Substitutions in a nanobody modelled against a PadR family regulator

The target was a PadR family transcriptional regulator from Cytophagales, possibly a single domain of the protein.

Target sequence: MTTKGNYLGEFEELVLVSVAALMDEAYGVSIMNYIATEAGRDVNISAVHEVLKRLQRKGYLKSRMGGATQERGGRRKRYFNLTVSGRKNLEEAIRTKLQLYKQVPNFSLKLT

Starting nanobody (VHH), numbered sequentially along the chain: EVQLVESGGGLVQAGGSLRLSCVASGIDISTSGLAWYRQPPGNERDWVATIGRRQTNYADSVKGRFTVSRDNAKNTLYLQMNSLEPEDTATYYCWDYRNKIWGQGTLVTVSS

Modelled complex:
């Protein structure tokens, strides 16, 4: 028997880290815009919402409703934060990539 | 330290135009992801527009009426607002996605 949902796809990972980086300001539009400006990727809002639903079903995200808005016909925004499980899975994925990167000969990444 | 200072708000009649400015210090706006948000009285801040290096996105409610631009020499972000409506009344904020810094806001009041 295989356990589903213990693997993060590349876009799932990108969305998870974006939610973490946005702290309490993460909702569909802010995540889309964050990815566009900080990762340089044009993603559509429906793709972001699809991934958010999937990550929530996997137990990696929790959500809450925001206050009143005039946008979207007065509908409130749904905000997301990482769960403990979501943070752990994100950190493991990043750590694995960094560990492998350290083994790449003659390749350096300047982080400053 | 990163600082964003908005200006250009004021009272304007419906149908009129106004240009807001956001002067940045401590960052180079030519390489920054920046946004305009607005907070109508009694509501959450709502996203208005985002400008990155490759793309500009607008909320549906302002599309065709508002234009965001930047002047790299002055390190300044602009919001040109045309065909203003009473529903555009709000405090307008500049936002830096990377540093998670808000400006102090500038009030726009649109009278009928």
């Amino acid at each position: 028997m295989t356990t589903k949902g213990n693997y993060l796809g590349e876009f799932e990972e990108l969305v998870l880290v974006s939610v973490a980086a946005l702290m309490d300001e993460a909702y569909g539009v802010s995540i889309m815009n964050y990815i566009a400006t900080e990762a340089g990727r044009d993603v559509n809002i429906s793709a972001v919402h699809e991934v958010l639903k999937r990550l929530q079903r996997k137990g990696y995200l929790k959500s809450r409703m925001g206050g009143a808005t005039q946008e979207r016909g007065g509908r409130r925004k749904r905000y997301f934060n990482l769960t403990v499980s979501g943070r752990k899975n994100l950190e493991e994925a990043i750590r694995t990539k960094l560990q492998l990167y350290k083994q790449v000969p003659n390749f350096s990444l300047k982080l400053t | 330290e990163v600082q964003l200072v908005e200006s250009g708000g004021g009272l304007v009649q419906a149908g009129g135009s106004l240009r807001l400015s956001c002067v940045a210090s401590g960052i180079d706006i030519s390489t920054s992801g920046l946004a305009w948000y607005r907070q109508p009285p009694g509501n959450e801040r709502d996203w208005v527009a985002t400008i990155g290096r490759r793309q500009t996105n607008y909320a549906d409610s302002v599309k065709g009426r508002f234009t965001v631009s930047r002047d790299n020499a002055k390190n300044t972000l602009y919001l040109q607002m045309n065909s203003l409506e009473p529903e555009d009344t709000a405090t307008y904020y500049c936002w830096d996605y990377r540093n998670k810094i808000w400006g102090q806001g500038t009030l726009v009041t649109v009278s009928s």

Nothing was tested in the laboratory, and all structures and effects on binding described here are computed predictions.

Round 1. T50R, in CDR2, ranked worse than the starting design. The threonine had rested against N33, on a helix of the target, whereas the arginine variant could not be placed reliably. A long, charged side chain may be hard to accommodate against this neutral residue. The starting design remained the running best.

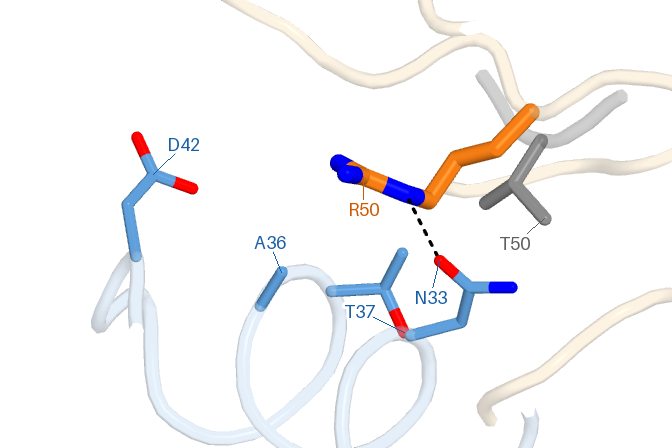
T50R near target N33, A36, T37 and D42, with the old side chain in gray, the new one in orange and target residues in blue. Throughout, dashed lines are the polar contacts of just the one model drawn; the text counts only contacts that most of the models share.

Round 2. Y97K, in CDR3, scored far below the running best and was dropped. The tyrosine had lain across target N33, Y34, T37 and E38, spanning more than a turn of the helix. With lysine, the binding mode became uncertain. A possible charge pairing with target E38 apparently could not replace the broad surface of the ring.

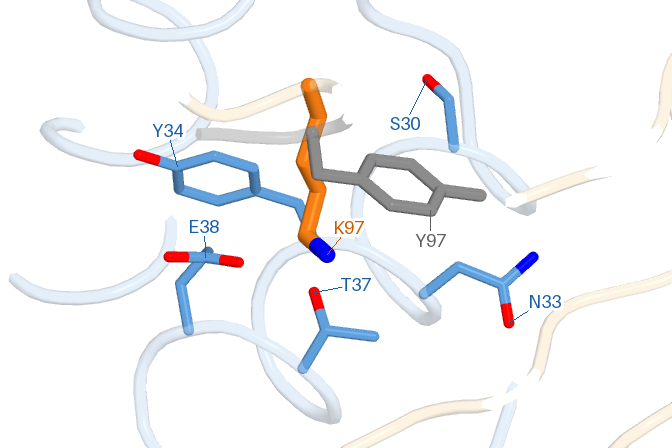
Y97K laid onto the earlier design's pose, with target S30, N33, Y34, T37 and E38.

Round 3. Y97N came out far behind in the prediction and was not kept. The model found no dependable placement for this variant. Asparagine can form hydrogen bonds, but it is probably too small to cover the stretch from target N33 to E38 as the tyrosine had.

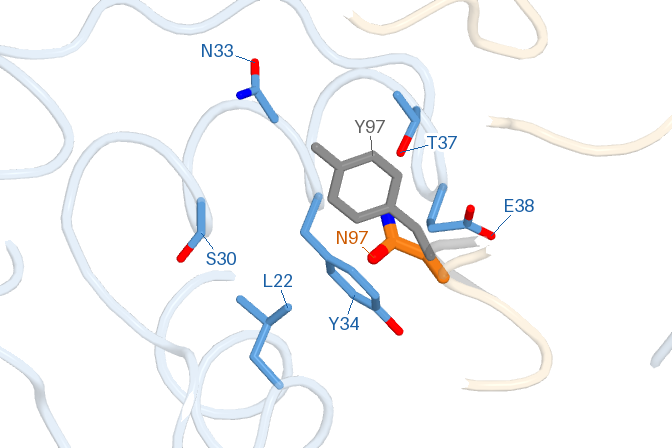
Y97N beside target N33, Y34, T37 and E38.

Round 4. I51F, in CDR2, ranked about level with the running best, so isoleucine stayed. Both side chains only grazed target T37, although the binder's R53 came to rest against that residue in the variant. Position 51 usually points into the nanobody's own core, which may explain why a larger hydrophobic residue made so little difference.

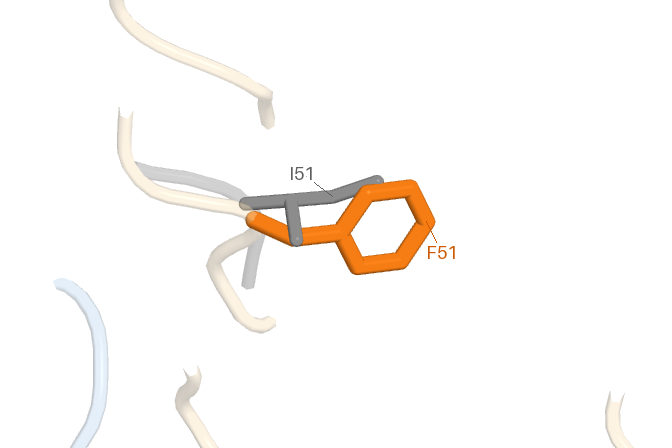
I51F, with no target residue near enough to be drawn.

Round 5. K100Y, in CDR3, was expected to reduce affinity sharply and was discarded. The lysine had donated a hydrogen bond to the backbone of target A21, and the tyrosine variant had no well-defined pose. A flexible chain ending in an amino group suits a backbone carbonyl, and a rigid ring may be unable to present its hydroxyl at the same spot.

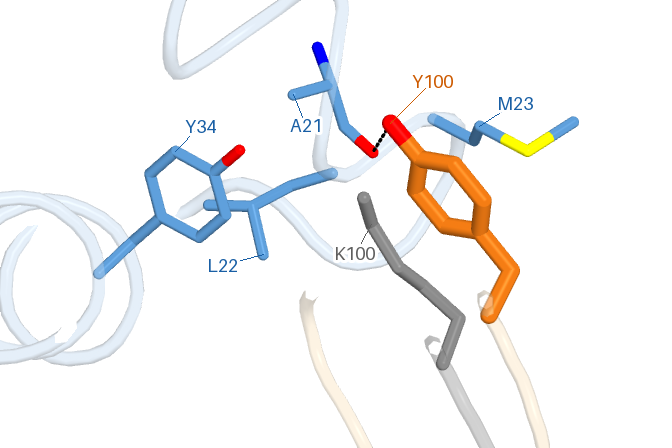
K100Y near target A21, L22, M23 and Y34.

Round 6. Y97A ranked far worse than the running best and was set aside. Cutting the side chain back to a methyl group removed the ring that had covered target N33, Y34, T37 and E38, and the docking became unreliable. Because alanine adds neither charge nor bulk, this suggested that the tyrosine itself was helping to hold the complex together.

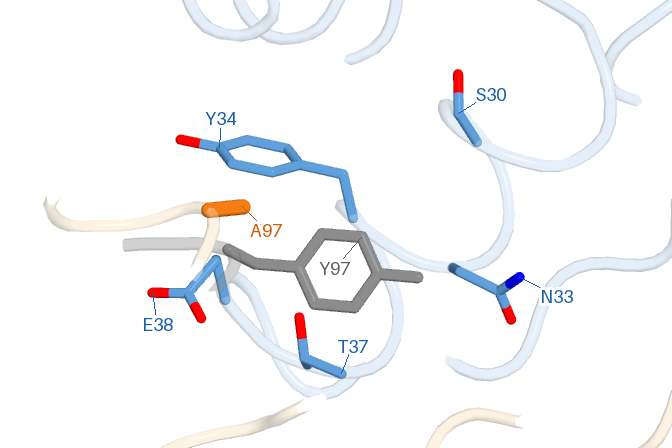
Y97A superposed on the earlier design's pose, with target N33, Y34, T37 and E38.

Round 7. G33I, in CDR1, scored far below the running best and was not adopted. The binder's glycine had made only marginal contact with target T37 and E38, yet isoleucine left the model unsure of the whole arrangement. The glycine may be useful for the room it leaves, which a branched side chain would take from the approaching helix.

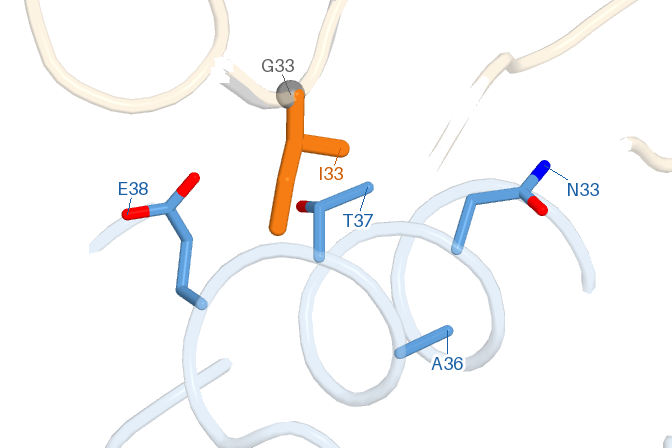
G33I laid onto the earlier design's pose, near target N33, A36, T37 and E38.

Round 8. Y97V was predicted to reduce affinity greatly, and tyrosine was retained. No credible pose emerged to replace the one in which the ring lay along the target helix. Valine is hydrophobic but short and branched, so nonpolar character without reach or a flat face appeared insufficient.

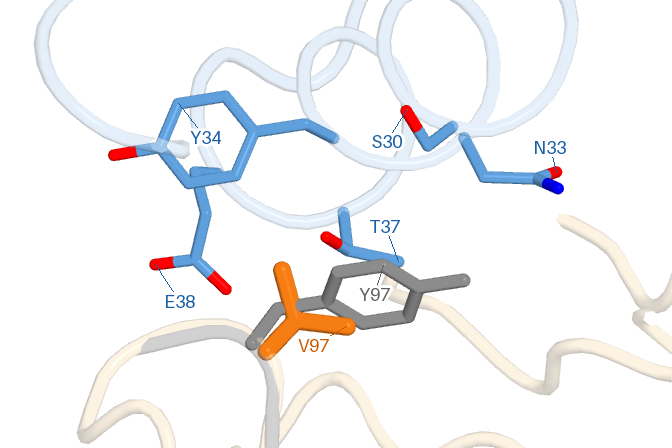
Y97V overlaid on the earlier design's pose, with target S30, N33, Y34, T37 and E38.

Round 9. Y97D came out far behind the running best and was dropped. The model could not settle on a placement for it. Aspartate gave up the ring and would have brought a negative charge near target E38. Repulsion was possible, but neutral and positive replacements had also fared very poorly, so the missing ring was the simpler explanation.

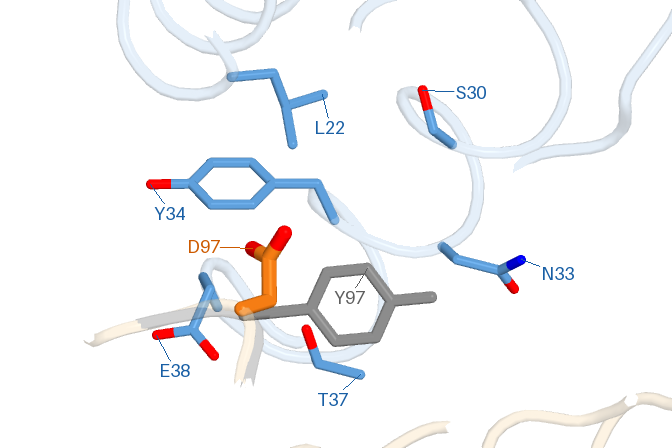
Y97D next to target N33, Y34, T37 and E38.

Round 10. T50D ranked far worse and was not carried forward. The threonine's contact with target N33 gave way to an uncertain binding mode. Charges of both signs had now lost ground here, which suggested that covering a charged group at this part of the interface carries a desolvation cost.

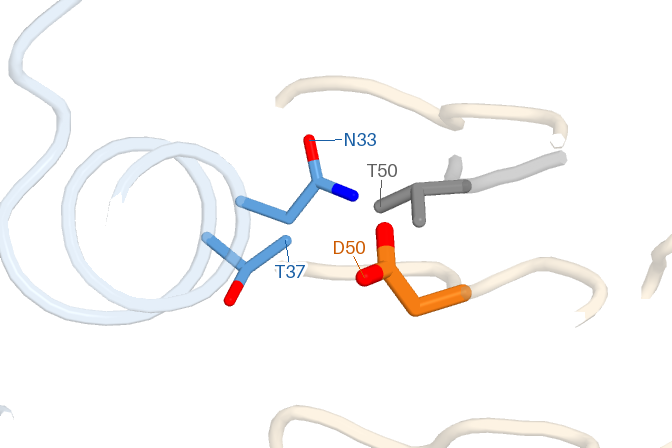
T50D with target N33 and T37.

Round 11. G33Y scored far below the running best, and glycine stayed. In place of the light contact with target T37 and E38, the variant had no trustworthy pose. An aromatic ring served no better than isoleucine, consistent with a shortage of space beside the helix.

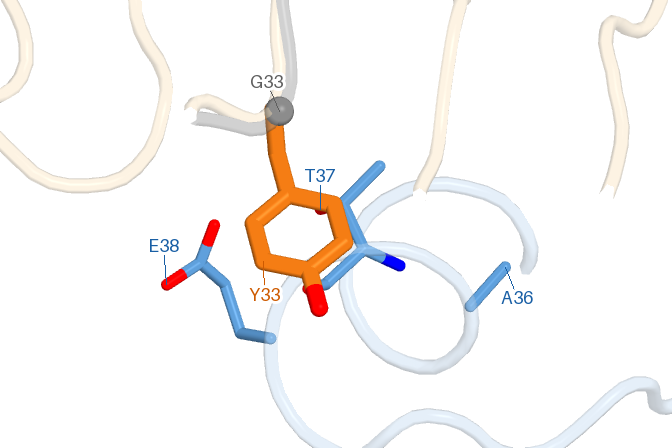
G33Y superposed on the earlier design's pose, near target A36, T37 and E38.

Round 12. G52L, in CDR2, was expected to reduce affinity markedly and was discarded. This glycine had only brushed target T37, and the leucine variant could not be docked with confidence. Leucine may have crowded the helix or altered the shape of the CDR2 turn, but the contacts did not distinguish these possibilities.

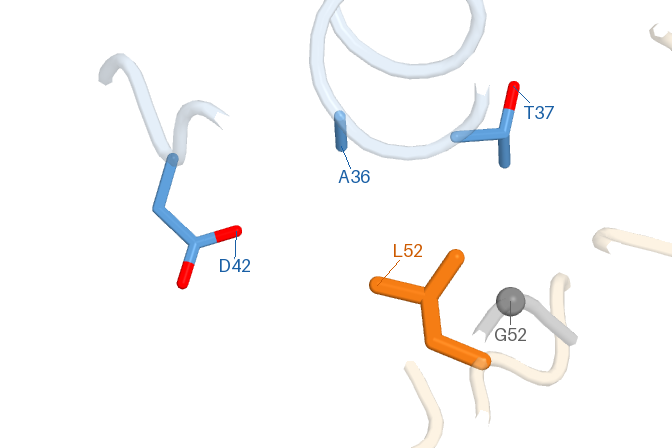
G52L near target A36, T37 and D42.

Round 13. N57R, in CDR2, ranked better and became the running best. The asparagine had scarcely reached target N33. Arginine lay against target M32 and formed a salt bridge with D42, in a target loop beyond the helix, while the binder's K100 gained packing against target A21. Arginine plausibly suited the site because its aliphatic stem could meet the methionine while its charged tip reached the carboxylate.

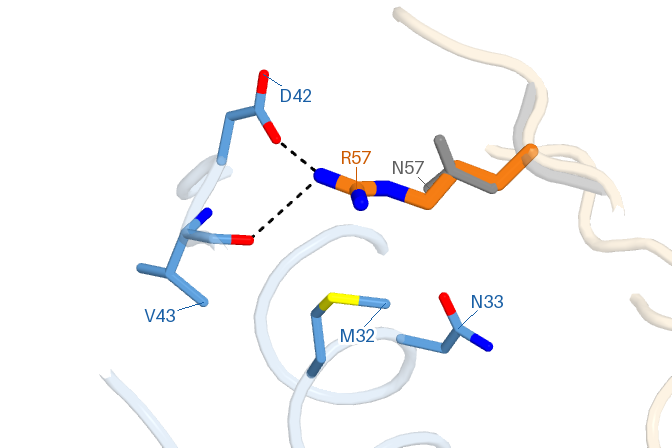
N57R with target M32, N33, D42 and V43.

Round 14. R57L came out behind the new running best, so arginine was kept. Leucine lost the salt bridge to target D42 and made only glancing contact with M32, N33 and A36. In the framework, the binder's N43 lost its packing and backbone hydrogen bond with target T69, and its S61 lost a hydrogen bond to target E71. Hydrophobicity alone did not appear to replace arginine's length and charge.

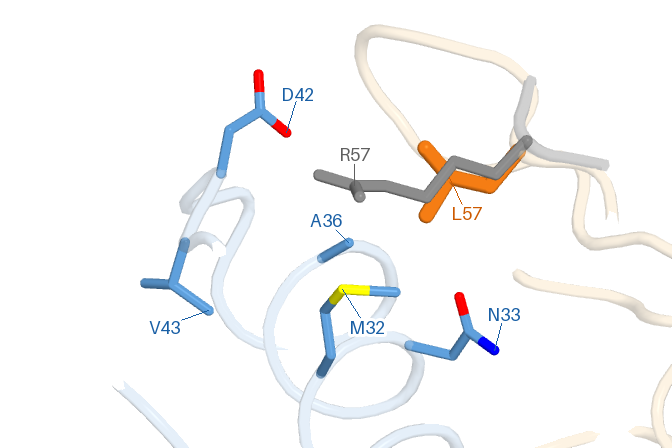
R57L among target M32, N33, A36, D42 and V43.

Round 15. Q55I, in CDR2, was expected to enhance affinity and joined N57R in the running best. The glutamine had hydrogen-bonded to target D42 in the starting design, but with R57 present it only skimmed A36 and D42. Isoleucine settled against target A36, and the binder's framework residue E44 gained packing and a salt bridge with target K77. A nonpolar side chain was probably a better match for the alanine's methyl group than an amide with little left to do.

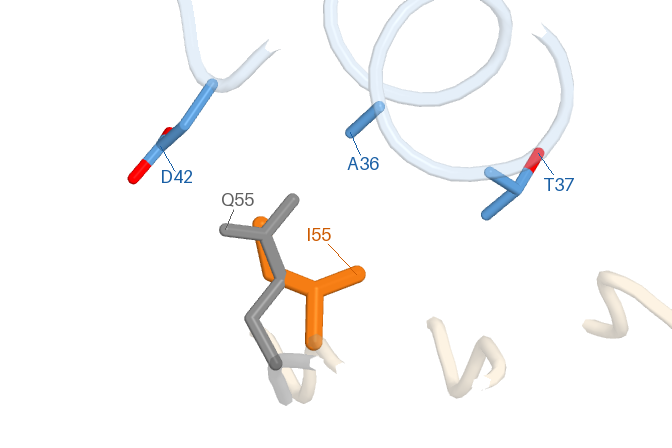
Q55I beside target A36, T37 and D42.

Round 16. G33T ranked far worse than the running best and was not kept. The glycine's slight contact with target T37 and E38 was again replaced by an unreliable pose. A small polar residue had now fared like the two larger ones, which pointed to a need for glycine's minimal size or its backbone freedom.

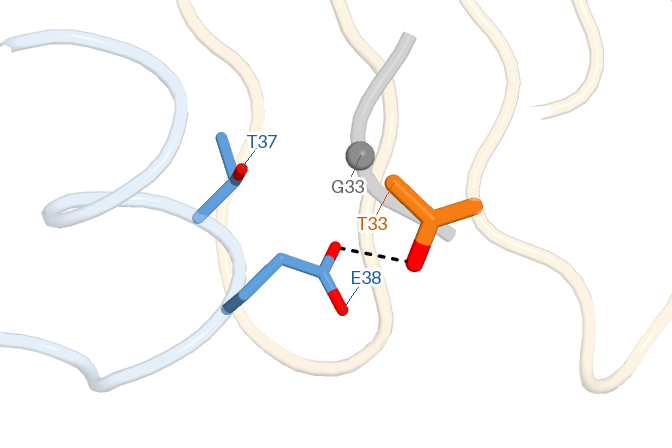
G33T near target T37 and E38.

Round 17. T50F scored about the same as the running best, and threonine was retained. Phenylalanine kept the contact with target N33 and extended to A36. The binder's Y97 gained packing with target S30 and a hydrogen bond to N33, and its R98 gained packing with target E38. In exchange, binder residues E44, D46 and W47 lost packing with target K77, E71 and N33, respectively. These shifts seemed to cancel. Since a large neutral ring was tolerated, charge was a likelier cause than size for the earlier losses at position 50.

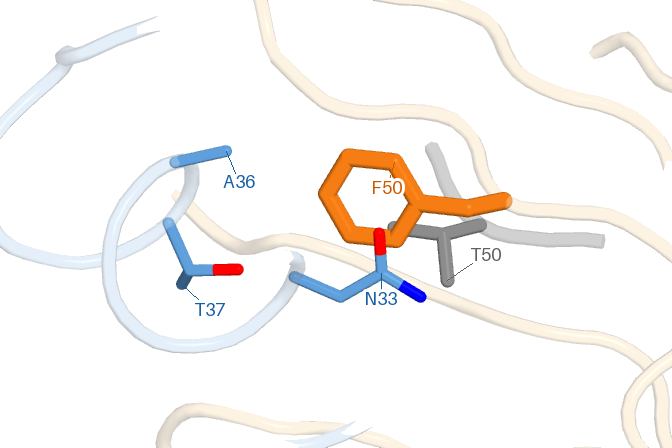
T50F with target N33, A36 and T37.

Round 18. Y97F ranked worse and was dropped, though it lost less than the other substitutions at this position. Phenylalanine preserved the contacts with target N33, Y34, T37 and E38, supporting the view that the ring did most of the work. Elsewhere, the binder's R57 lost a hydrogen bond that it made to target N33 in the running best, and its E44 lost packing with target K77. The tyrosine hydroxyl thus seemed to matter, although its own contacts did not show why.

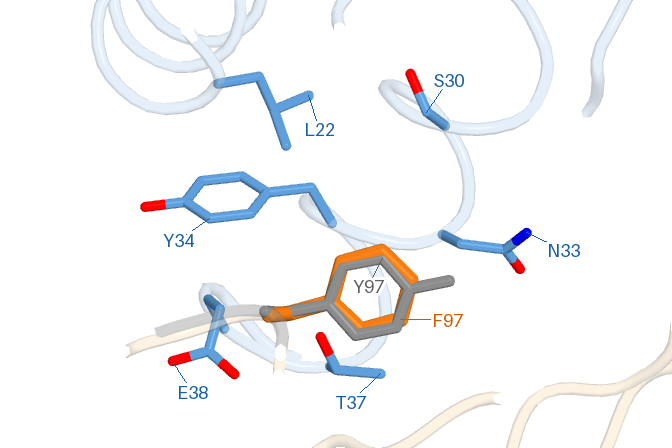
Y97F beside target S30, N33, Y34, T37 and E38.

Round 19. R57T came out far behind in the prediction and was not adopted. Threonine kept the hydrogen bond to target N33 but lost both the packing with M32 and the salt bridge with D42. The binder's N43 gained contact with target Q70, while its E44 lost packing with target K77. Like asparagine and leucine, threonine apparently lacked the reach and charge to engage M32 and D42 together.

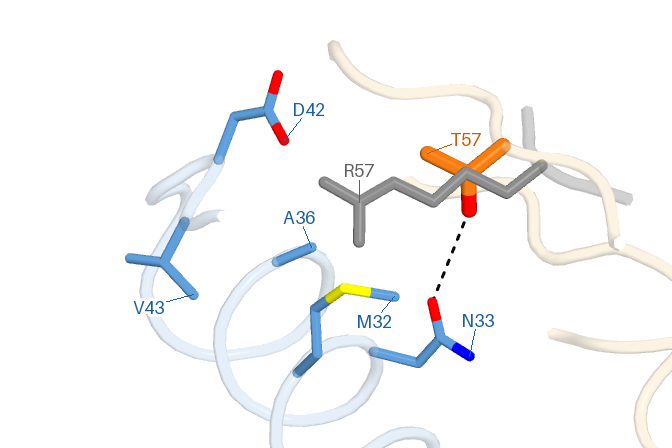
R57T with target M32, N33, A36, D42 and V43.

The best design overall was the one reached in round 15, carrying Q55I+N57R. It ranked far better than the starting design, and its interface was predicted with moderate confidence.

Final sequence: EVQLVESGGGLVQAGGSLRLSCVASGIDISTSGLAWYRQPPGNERDWVATIGRRITRYADSVKGRFTVSRDNAKNTLYLQMNSLEPEDTATYYCWDYRNKIWGQGTLVTVSS

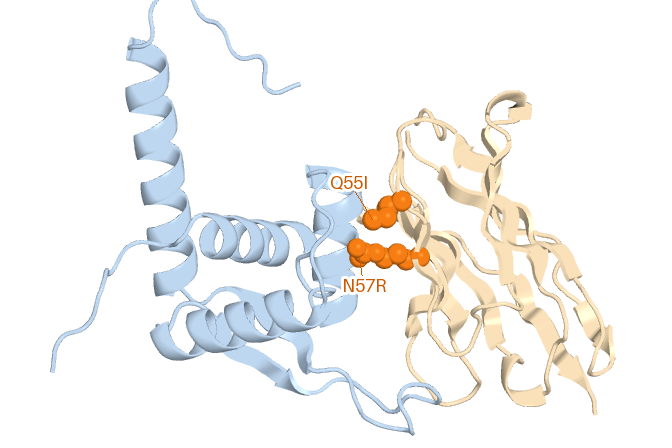
The whole final complex, with the target in pale blue, the binder in pale orange and the side chains changed from the start as orange spheres.

For this target, the predictions favored a binder that fits closely along the helix from V29 to E38. Binder position 97 called for an aromatic ring across target N33, Y34, T37 and E38, with tyrosine preferred to phenylalanine. Position 57 favored arginine, which combined packing against target M32, a hydrogen bond to N33 and a salt bridge to D42. Nonpolar isoleucine at 55 suited target A36, and lysine at 100 supplied a donor for the backbone of target A21. Position 50 accepted a neutral side chain, small or large, against target N33, while a larger hydrophobic residue at 51 brought no advantage.

Other modelled contacts were never varied, so their importance remained untested. The binder's W47 lay against target V29 and N33, and its R98 paired with target E38. A largely polar framework patch met the target's G66 to E71 loop and the nearby K77 and Y79. There, binder E44 and D46 formed salt bridges with target K77, binder R38 and S61 engaged target E71, and binder N43 and E44 hydrogen-bonded to the loop's backbone.

The predictions argued against removing the ring at binder position 97, placing either charge at 50, shortening and neutralizing 57, or putting tyrosine at 100. They also favored keeping the glycines at 33 and 52, where contact with the target was minimal but every side chain tried was expected to reduce affinity greatly.